# Editing a minibinder against a Noviherbaspirillum response regulator

Target sequence: MKHILVVDDAEAIAYLFSKYFQRHRFRVSVAGDGHAAVRISETDRIDGIVTDFRMAGMDGRELVERLRQHQPDLPAIIVSAFATDVPDENRNTKIFNKPVDPMILVHRMSDMLIDVETARNMKADSGPGH

Starting binder: MSEIAKELAKVIKIANKYLKSPKKSIEDIKYVLMLIDDSLDDIKDALEDDDDEKNKKDDKDVLKKFKKELLEIRKPLAKELKDLLYKEAKEKNQ

The two are predicted to dock like this:
């Protein structure tokens, strides 16, 4: 069971996202800020992260960069309320503007997790993941 | 029944706390309304699931009470969203 970390200081949003991920066979941890998210990742390995972009102290981009020091391929979704937030997307980072349908987040994370597993299996000369 | 009741009670607590919040945004209200509507759908499905057991009457009564509570929270939040959308539209047209 893949473990998703949901990071948002708005309790209702974090709960809504966690509910959708749990229904789709993910284990979910919730953090209210970037420092709490880092502490969770240090004690309970995560497979992907969904984070708000603008947070006090540590923003979502900084959080993802810090987590990637130990997990360079970590799939990350950043959710932003502002159209002017235009971070670079790449294979492992996707950006969504609020409001976003939580099912879109679930599907995108699932695709990203498959892509990471496929890349690892190609190195190991293994068949595709599940 | 205990699992769905626990989940619904938590949604109601979160939604009530948000309703009383002094700062609301269009985006956040939309997410809280999504959470309420998802919970209302869960209640609808549970009330239509006629896999009858003992205590089914008590379970239905609890779900109906939660439905009423969610609708009471939903109504003022939907009005606040409508008001904020109207204000945003006027500001963009100035």
């Amino acid at each position: 069971m893949k473990h998703i970390l949901v990071v948002d200081d708005a309790e209702a949003i974090a709960y809504l996202f966690s509910k959708y991920f749990q229904r789709h066979r993910f284990r979910v941890s919730v953090a209210g800020d970037g420092h709490a998210a880092v502490r969770i990742s240090e004690t309970d390995r995560i497979d992907g992260i969904v984070t708000d972009f603008r947070m006090a102290g540590m923003d979502g981009r900084e959080l993802v960069e810090r987590l990637r020091q130990h997990q360079p391929d970590l799939p990350a979704i950043i959710v932003s309320a502002f159209a002017t937030d235009v971070p670079d997307e790449n294979r492992n980072t996707k950006i969504f503007n609020k409001p976003v349908d939580p099912m879109i987040l679930v599907h995108r994370m699932s695709d990203m997790l498959i892509d990471v597993e496929t890349a690892r299996n190609m190195k190991a000369d293994s068949g595709p993941g599940h | 029944m205990s699992e769905i009741a626990k989940e619904l009670a938590k949604v109601i607590k979160i939604a009530n706390k948000y309703l009383k919040s002094p700062k609301k945004s269009i985006e956040d209200i939309k997410y809280v309304l999504m959470l309420i509507d998802d919970s209302l759908d869960d209640i609808k499905d549970a009330l239509e699931d006629d896999d009858d057991e003992k205590n089914k009457k008590d379970d239905k009564d609890v779900l109906k009470k939660f439905k009423k509570e969610l609708l009471e929270i939903r109504k003022p939040l939907a009005k606040e969203l409508k008001d904020l959308l109207y204000k945003e539209a006027k500001e963009k047209n100035q």

The target is a response regulator from Noviherbaspirillum, or possibly one domain of it, and the binder is a 94-residue minibinder. The site centres on a target helix that presents Glu11 and Ala12 at one end, Tyr15 and Leu16 in the middle, and the basic Lys19 and Arg23 at the other. Beside it, the target's Ile13 and Phe17 form a largely hydrophobic patch with the stretch from Lys98 to Pro102.

In the starting binder, helix 1 lays Lys10, Val11 and Ile14 against target Tyr15, flanked by salt bridges from Glu7 and Lys17. Helix 2 brings Tyr31, Met34 and Leu35 to the hydrophobic surface, and Asp38 and Asp42 to the basic end. Every structure and outcome here is a computed prediction, with nothing measured at the bench.

## Round 1: E7K and I14F

The E7K and I14F variant is predicted to bind far less strongly than the start. Binder Glu7 normally pairs with target Lys19, while Ile14 rests on the target's Glu11, Ala12 and Tyr15. The variant cannot be placed reliably, so there are no new contacts to read. Charge repulsion from the lysine and crowding by the phenyl ring are both plausible, but their effects cannot be separated. The starting sequence remains the working design.

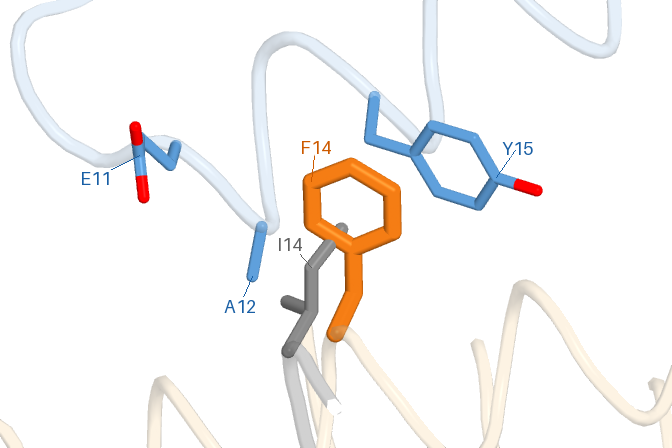
I14F beside target Glu11, Ala12 and Tyr15, with the old side chain in gray, the new one in orange and target residues in blue. In every panel, a dashed line is a polar contact in that particular model; the description keeps to bonds found in a majority of the models.

## Round 2: L35I

For L35I, the model reports severely impaired binding. Binder Leu35, on helix 2, lies against target Tyr15 and Leu16, and with isoleucine no convincing arrangement of the complex emerges. The two side chains are alike in size and hydrophobicity, so shape is the likely issue: isoleucine branches closer to the backbone, which shifts its bulk and limits its orientations in a helix. Leucine stays.

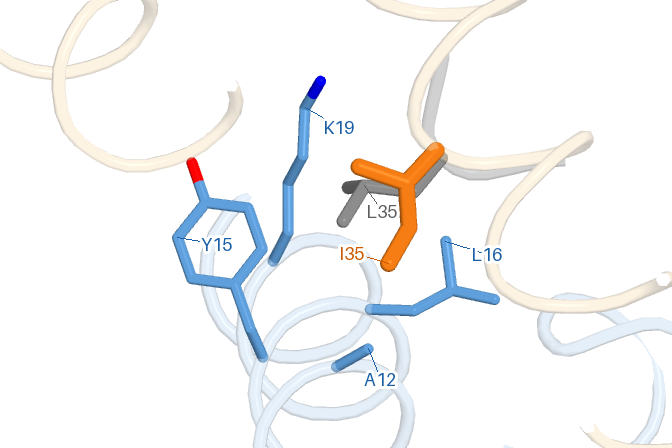
L35I with target Ala12, Tyr15, Leu16 and Lys19.

## Round 3: E7D and K30Q

With E7D and K30Q, the predicted grip on the target is tighter than before. Binder Asp7 keeps the salt bridge that glutamate makes to target Lys19 and adds a hydrogen bond to target Tyr15. Binder position 30 only grazes target Pro99, whether as lysine or glutamine. The shorter acid seems well placed to serve both its partners, though neither edit is tested alone. Both enter the working design.

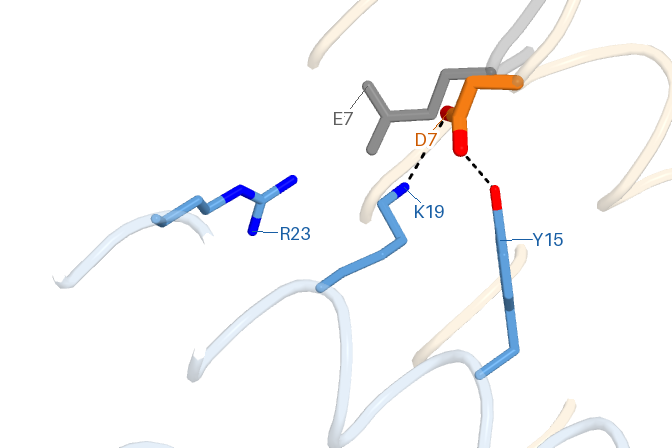
E7D with target Tyr15, Lys19 and Arg23.

## Round 4: K10R

The K10R variant is expected to bind about as strongly as the working design. Arginine leans on target Tyr15 as binder Lys10 does, offering the same charge on a similarly long stem. Elsewhere, binder Tyr31 loses contact with target Leu16, at no evident cost. The edit is not kept.

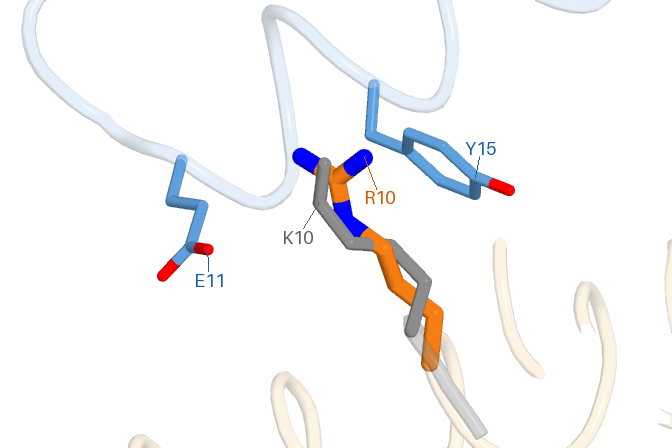
K10R with target Glu11 and Tyr15.

## Round 5: D38A

Modelled binding is greatly impaired by D38A. Binder Asp38 forms salt bridges with target Lys19 and Arg23, whereas alanine scarcely reaches Arg23. A new contact between binder Leu35 and target Lys19 does not make up the difference. The natural inference is that this basic end of the site needs a negative charge at position 38, and the aspartate is retained.

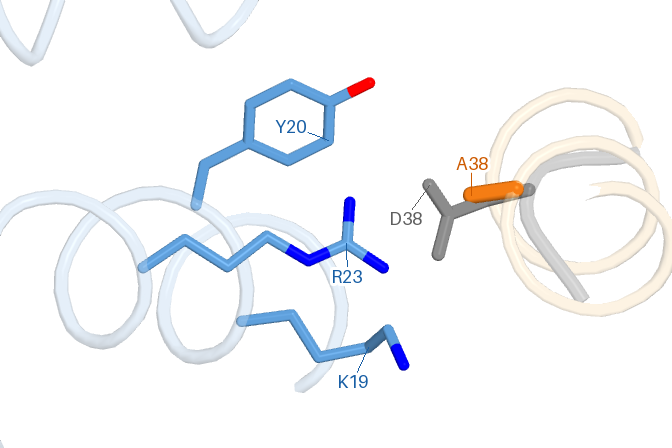
D38A with target Lys19, Tyr20 and Arg23.

## Round 6: V32Y

The V32Y variant's computed grip is much looser than before. Binder Val32 just brushes target Ala12. Tyrosine makes fuller contact there, but the salt bridge from binder Lys17 to target Glu11 disappears. The ring may be too large for the space, disturbing the way neighbouring helix 1 meets the target. Valine stays.

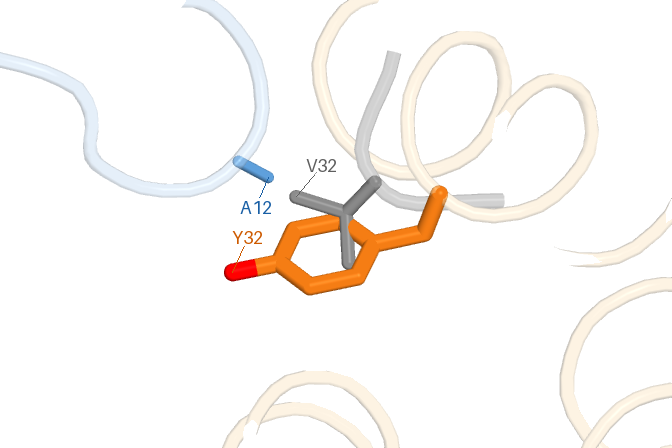
V32Y with target Ala12.

## Round 7: V32S

The V32S variant is predicted to bind about as well as the working design. Serine, like valine, makes only glancing contact with target Ala12. Binder Tyr18 gains a hydrogen bond to the backbone of target Glu11 and a contact with Ala12, and binder Glu27 reaches target Ile13, all without net benefit. Taken with the tyrosine result, this suggests that size matters more than polarity at position 32. The working design is unchanged.

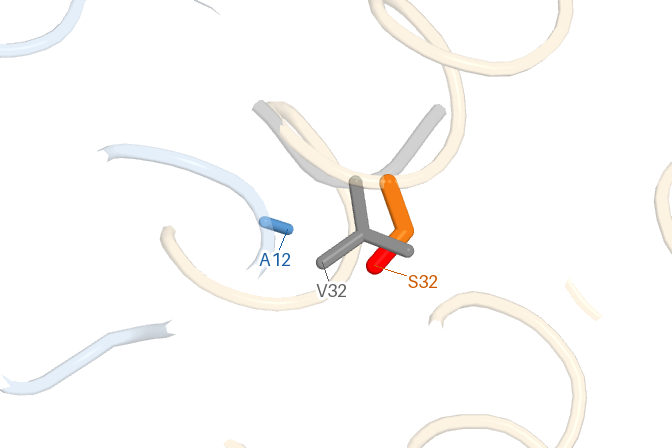
V32S with target Ala12.

## Round 8: S39D

The model finds binding essentially unaltered by S39D. Binder Ser39 sits at the limit of contact with target Lys19, and aspartate turns that into a salt bridge. Binder Asp38 also gains a hydrogen bond to target Tyr20, but binder Asp42 gives up its own bridge to Lys19. The new acid appears simply to take over a partner that is already served, and it is not adopted.

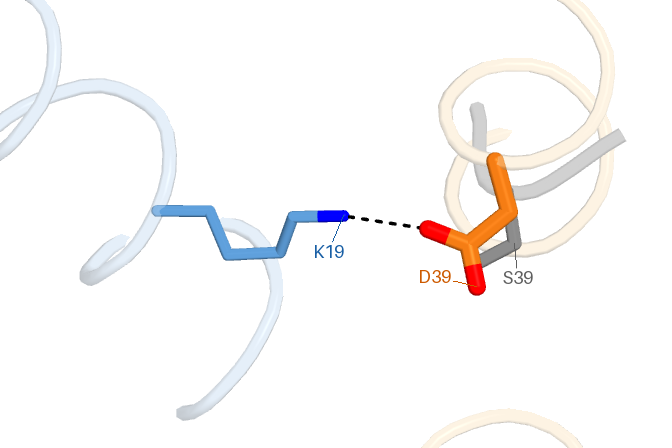
S39D with target Lys19.

## Round 9: I14L

With I14L, the modelled hold on the target is tighter. Binder Leu14 covers the same target residues as isoleucine, namely Glu11, Ala12 and Tyr15. The gains appear on helix 2, where binder Asp28 now meets target Ile13 and forms a salt bridge with target Lys98. Moving the side-chain branch outward may let the two helices settle a little differently on the site. Leu14 joins the working design.

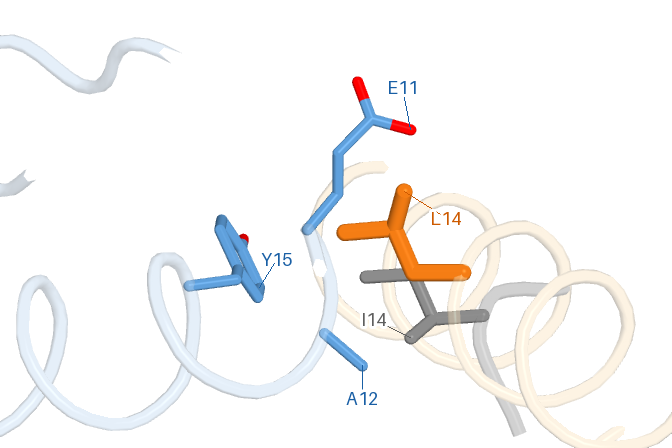
I14L with target Glu11, Ala12 and Tyr15.

## Round 10: D42E

The D42E variant is expected to bind with much the same strength. In the current working design, binder Asp42 pairs with target Arg23, and the longer glutamate reaches target Lys19 as well. Meanwhile binder Val32 loses contact with target Ala12. As with S39D, offering Lys19 another acid seems to add little, and Asp42 stays.

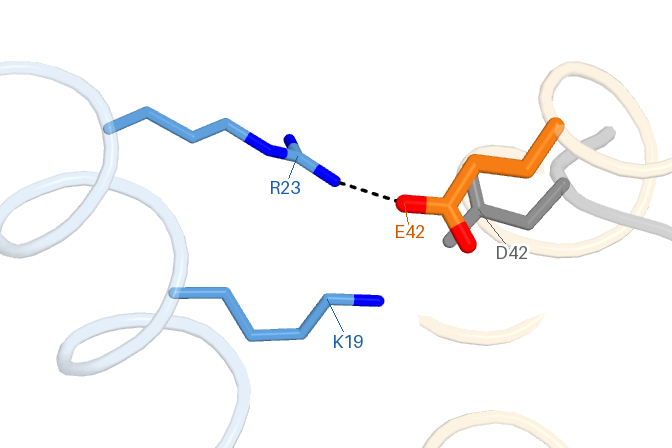
D42E with target Lys19 and Arg23.

## Round 11: L35Q

For L35Q, the prediction is sharply impaired binding. Binder Leu35 now nestles against target Ala12, Tyr15 and Leu16. Glutamine still touches Leu16 and hydrogen-bonds to the Ala12 backbone, but its neighbours suffer: binder Val32 leaves target Ala12, binder Met34 leaves target Leu16, and binder Asp38 trades its bridge to target Lys19 for a hydrogen bond to Tyr20. A polar amide probably fits poorly in this hydrophobic centre, even with a bonding partner. The edit is dropped.

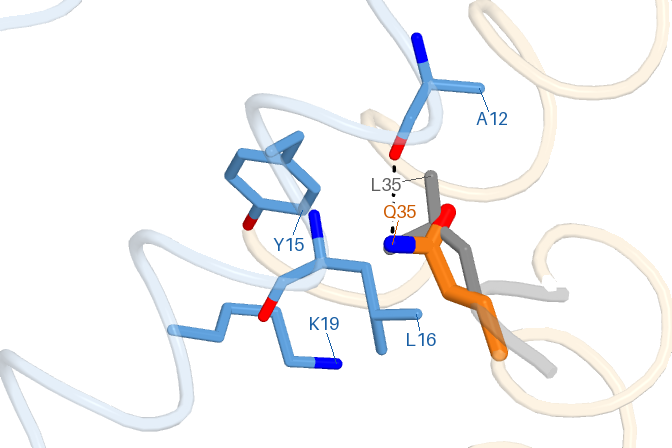
L35Q with target Ala12, Tyr15, Leu16 and Lys19.

## Round 12: K10L

The K10L variant's predicted grip is hardly tighter or looser than before. Leucine takes over the contact of binder Lys10 with target Tyr15, while binder Tyr31 slips off target Pro99. This suggests that the hydrocarbon part of the lysine does the work and its charge is dispensable. With nothing gained, Lys10 remains.

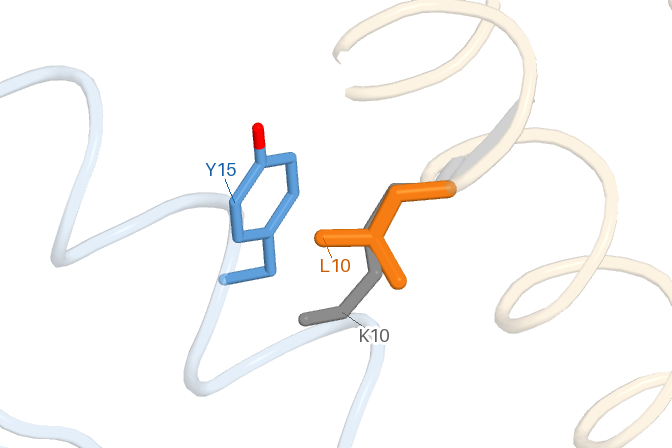
K10L with target Tyr15.

## Round 13: V11P

The V11P variant is predicted to bind less strongly. Proline still contacts target Tyr15, as binder Val11 does, but one turn away binder Asp7 loses its hydrogen bond to that tyrosine and its salt bridge to target Lys19. Proline lacks the amide hydrogen that would normally bond to the backbone of residue 7, so a local distortion of helix 1 is a reasonable explanation. Valine is retained.

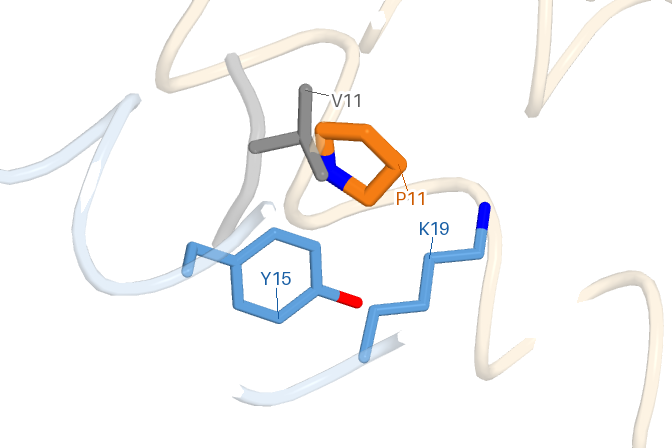
V11P with target Tyr15 and Lys19.

## Round 14: K10W

The model gives K10W heavily impaired binding. Binder Lys10 lies along target Tyr15, but the tryptophan variant has no trustworthy docked structure, so contacts cannot explain the loss. Since arginine and leucine are both tolerated, the bulk of the rigid indole is a likelier cause than the missing charge. The edit is discarded.

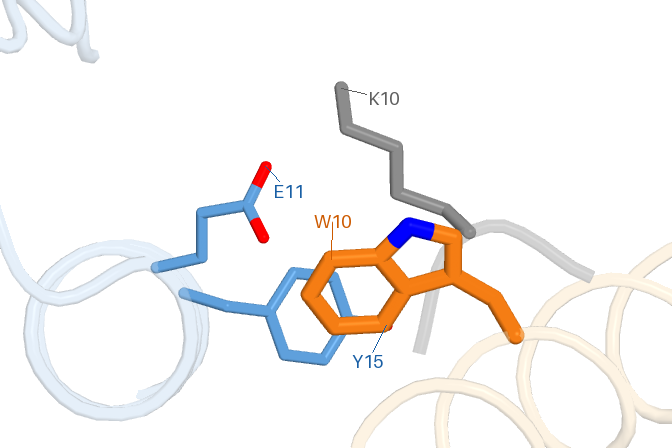
K10W with target Glu11 and Tyr15.

## Round 15: K10R

Tried again, now with Leu14 in the binder, K10R leaves the computed grip about where it is. Arginine preserves the lysine's contact with target Tyr15, and nothing changes elsewhere. The two basic residues look interchangeable in both backgrounds, and the working design keeps lysine.

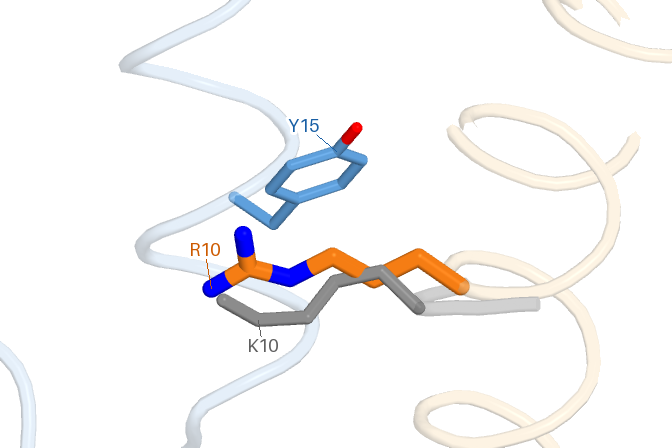
K10R with target Tyr15.

## Round 16: L35Y

The L35Y variant is expected to bind far less strongly. Tyrosine keeps the leucine's contacts with target Tyr15 and Leu16 but not with Ala12. Binder Asp7 loses its hydrogen bond to target Tyr15, binder Val11 comes off the same ring, and binder Val32 parts from target Ala12. The larger side chain may wedge the surfaces apart. Leu35 stays.

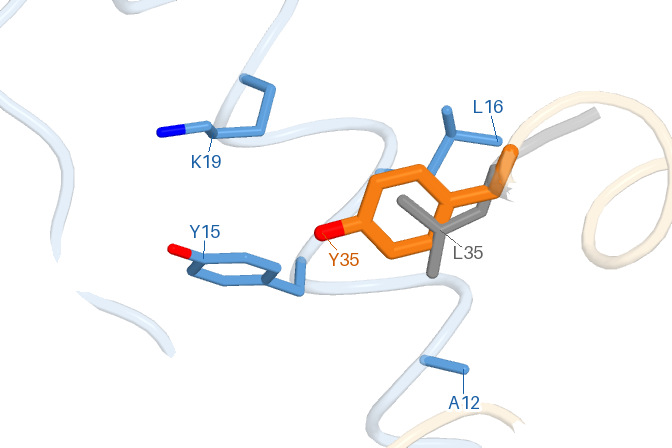
L35Y with target Ala12, Tyr15, Leu16 and Lys19.

## Round 17: Y31M

Modelled binding improves with Y31M. Binder Tyr31 sits among the target's Ile13, Leu16, Phe17, Lys98, Pro99 and Val100, and hydrogen-bonds to the Val100 backbone. Methionine gives up that bond and the Leu16 contact but keeps the rest. Around it, binder Lys17, Glu27 and Gln30 gain packing against target Glu11, Ala81 and Pro99 respectively, while binder Leu35 loses target Tyr15.

A flexible, nonpolar side chain may follow this patch better than a rigid ring, letting its neighbours draw closer. Met31 goes into the working design.

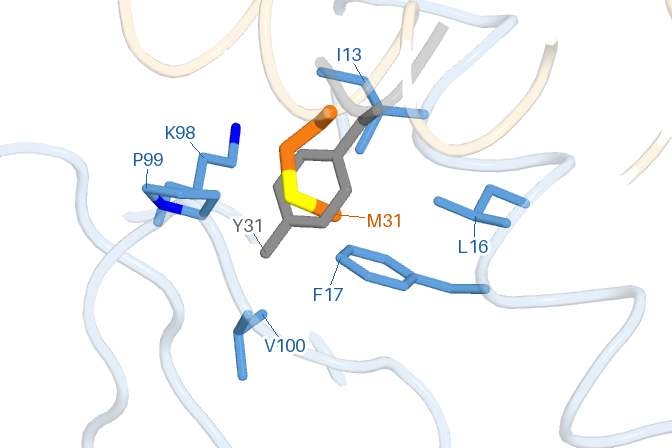
Y31M with target Ile13, Leu16, Phe17, Lys98, Pro99 and Val100.

## Round 18: E27L

The E27L variant's predicted grip is looser than before. Leucine touches target Ala81 and Lys98 just as binder Glu27 does, so the contacts do not account for the drop. An acid may be more comfortable near that lysine even without a salt bridge. Glu27 is retained.

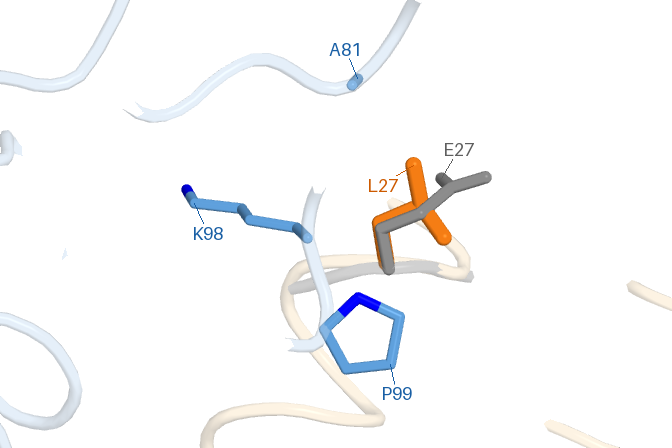
E27L with target Ala81, Lys98 and Pro99.

## The design with E7D, I14L, K30Q and Y31M

The best design overall carries E7D, I14L, K30Q and Y31M. It is predicted to bind far better than the start, and its interface is modelled with confidence.

Final sequence: MSEIAKDLAKVIKLANKYLKSPKKSIEDIQMVLMLIDDSLDDIKDALEDDDDEKNKKDDKDVLKKFKKELLEIRKPLAKELKDLLYKEAKEKNQ

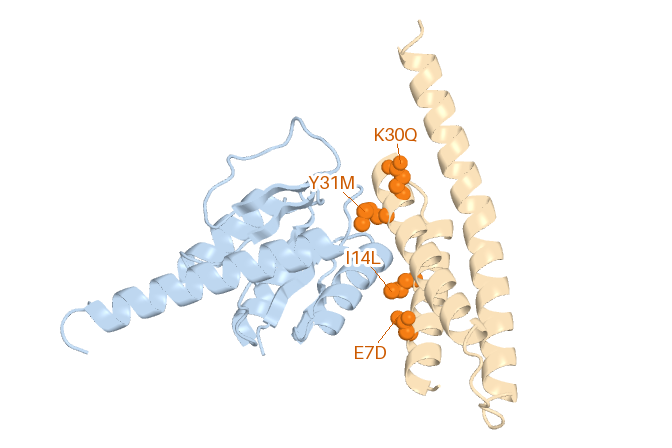
The whole final complex, with the target in pale blue, the binder in pale orange and the side chains that differ from the start as orange spheres.

## What this target wants from a binder

The predictions favor a closely fitted hydrophobic centre on binder helix 2. Methionine does better than tyrosine at position 31, between target Ile13, Phe17 and the loop from Lys98 to Val100. Binder Met34, never varied, covers target Leu16 and Pro102. Position 35 appears to need leucine against target Ala12 and Leu16, since isoleucine, glutamine and tyrosine all fare far worse. Position 32 accepts a small residue such as valine or serine.

On helix 1, they favor leucine at position 14 and valine over proline at 11, both lying against target Tyr15. Binder position 10 meets the same ring about equally well as lysine, arginine or leucine.

Around this centre, the favored design matches the target's charges. Binder Asp38 matters greatly opposite target Lys19 and Arg23, with Asp7 and an acid at position 42 alongside it. Binder Glu27 and Asp28 face target Lys98, and binder Lys17 pairs with target Glu11. Further salt bridges to target Lys19 bring no predicted gain. The changes to avoid are large aromatic rings at binder positions 10, 32 and 35, proline at 11, and nonpolar replacements for the acids at 27 and 38.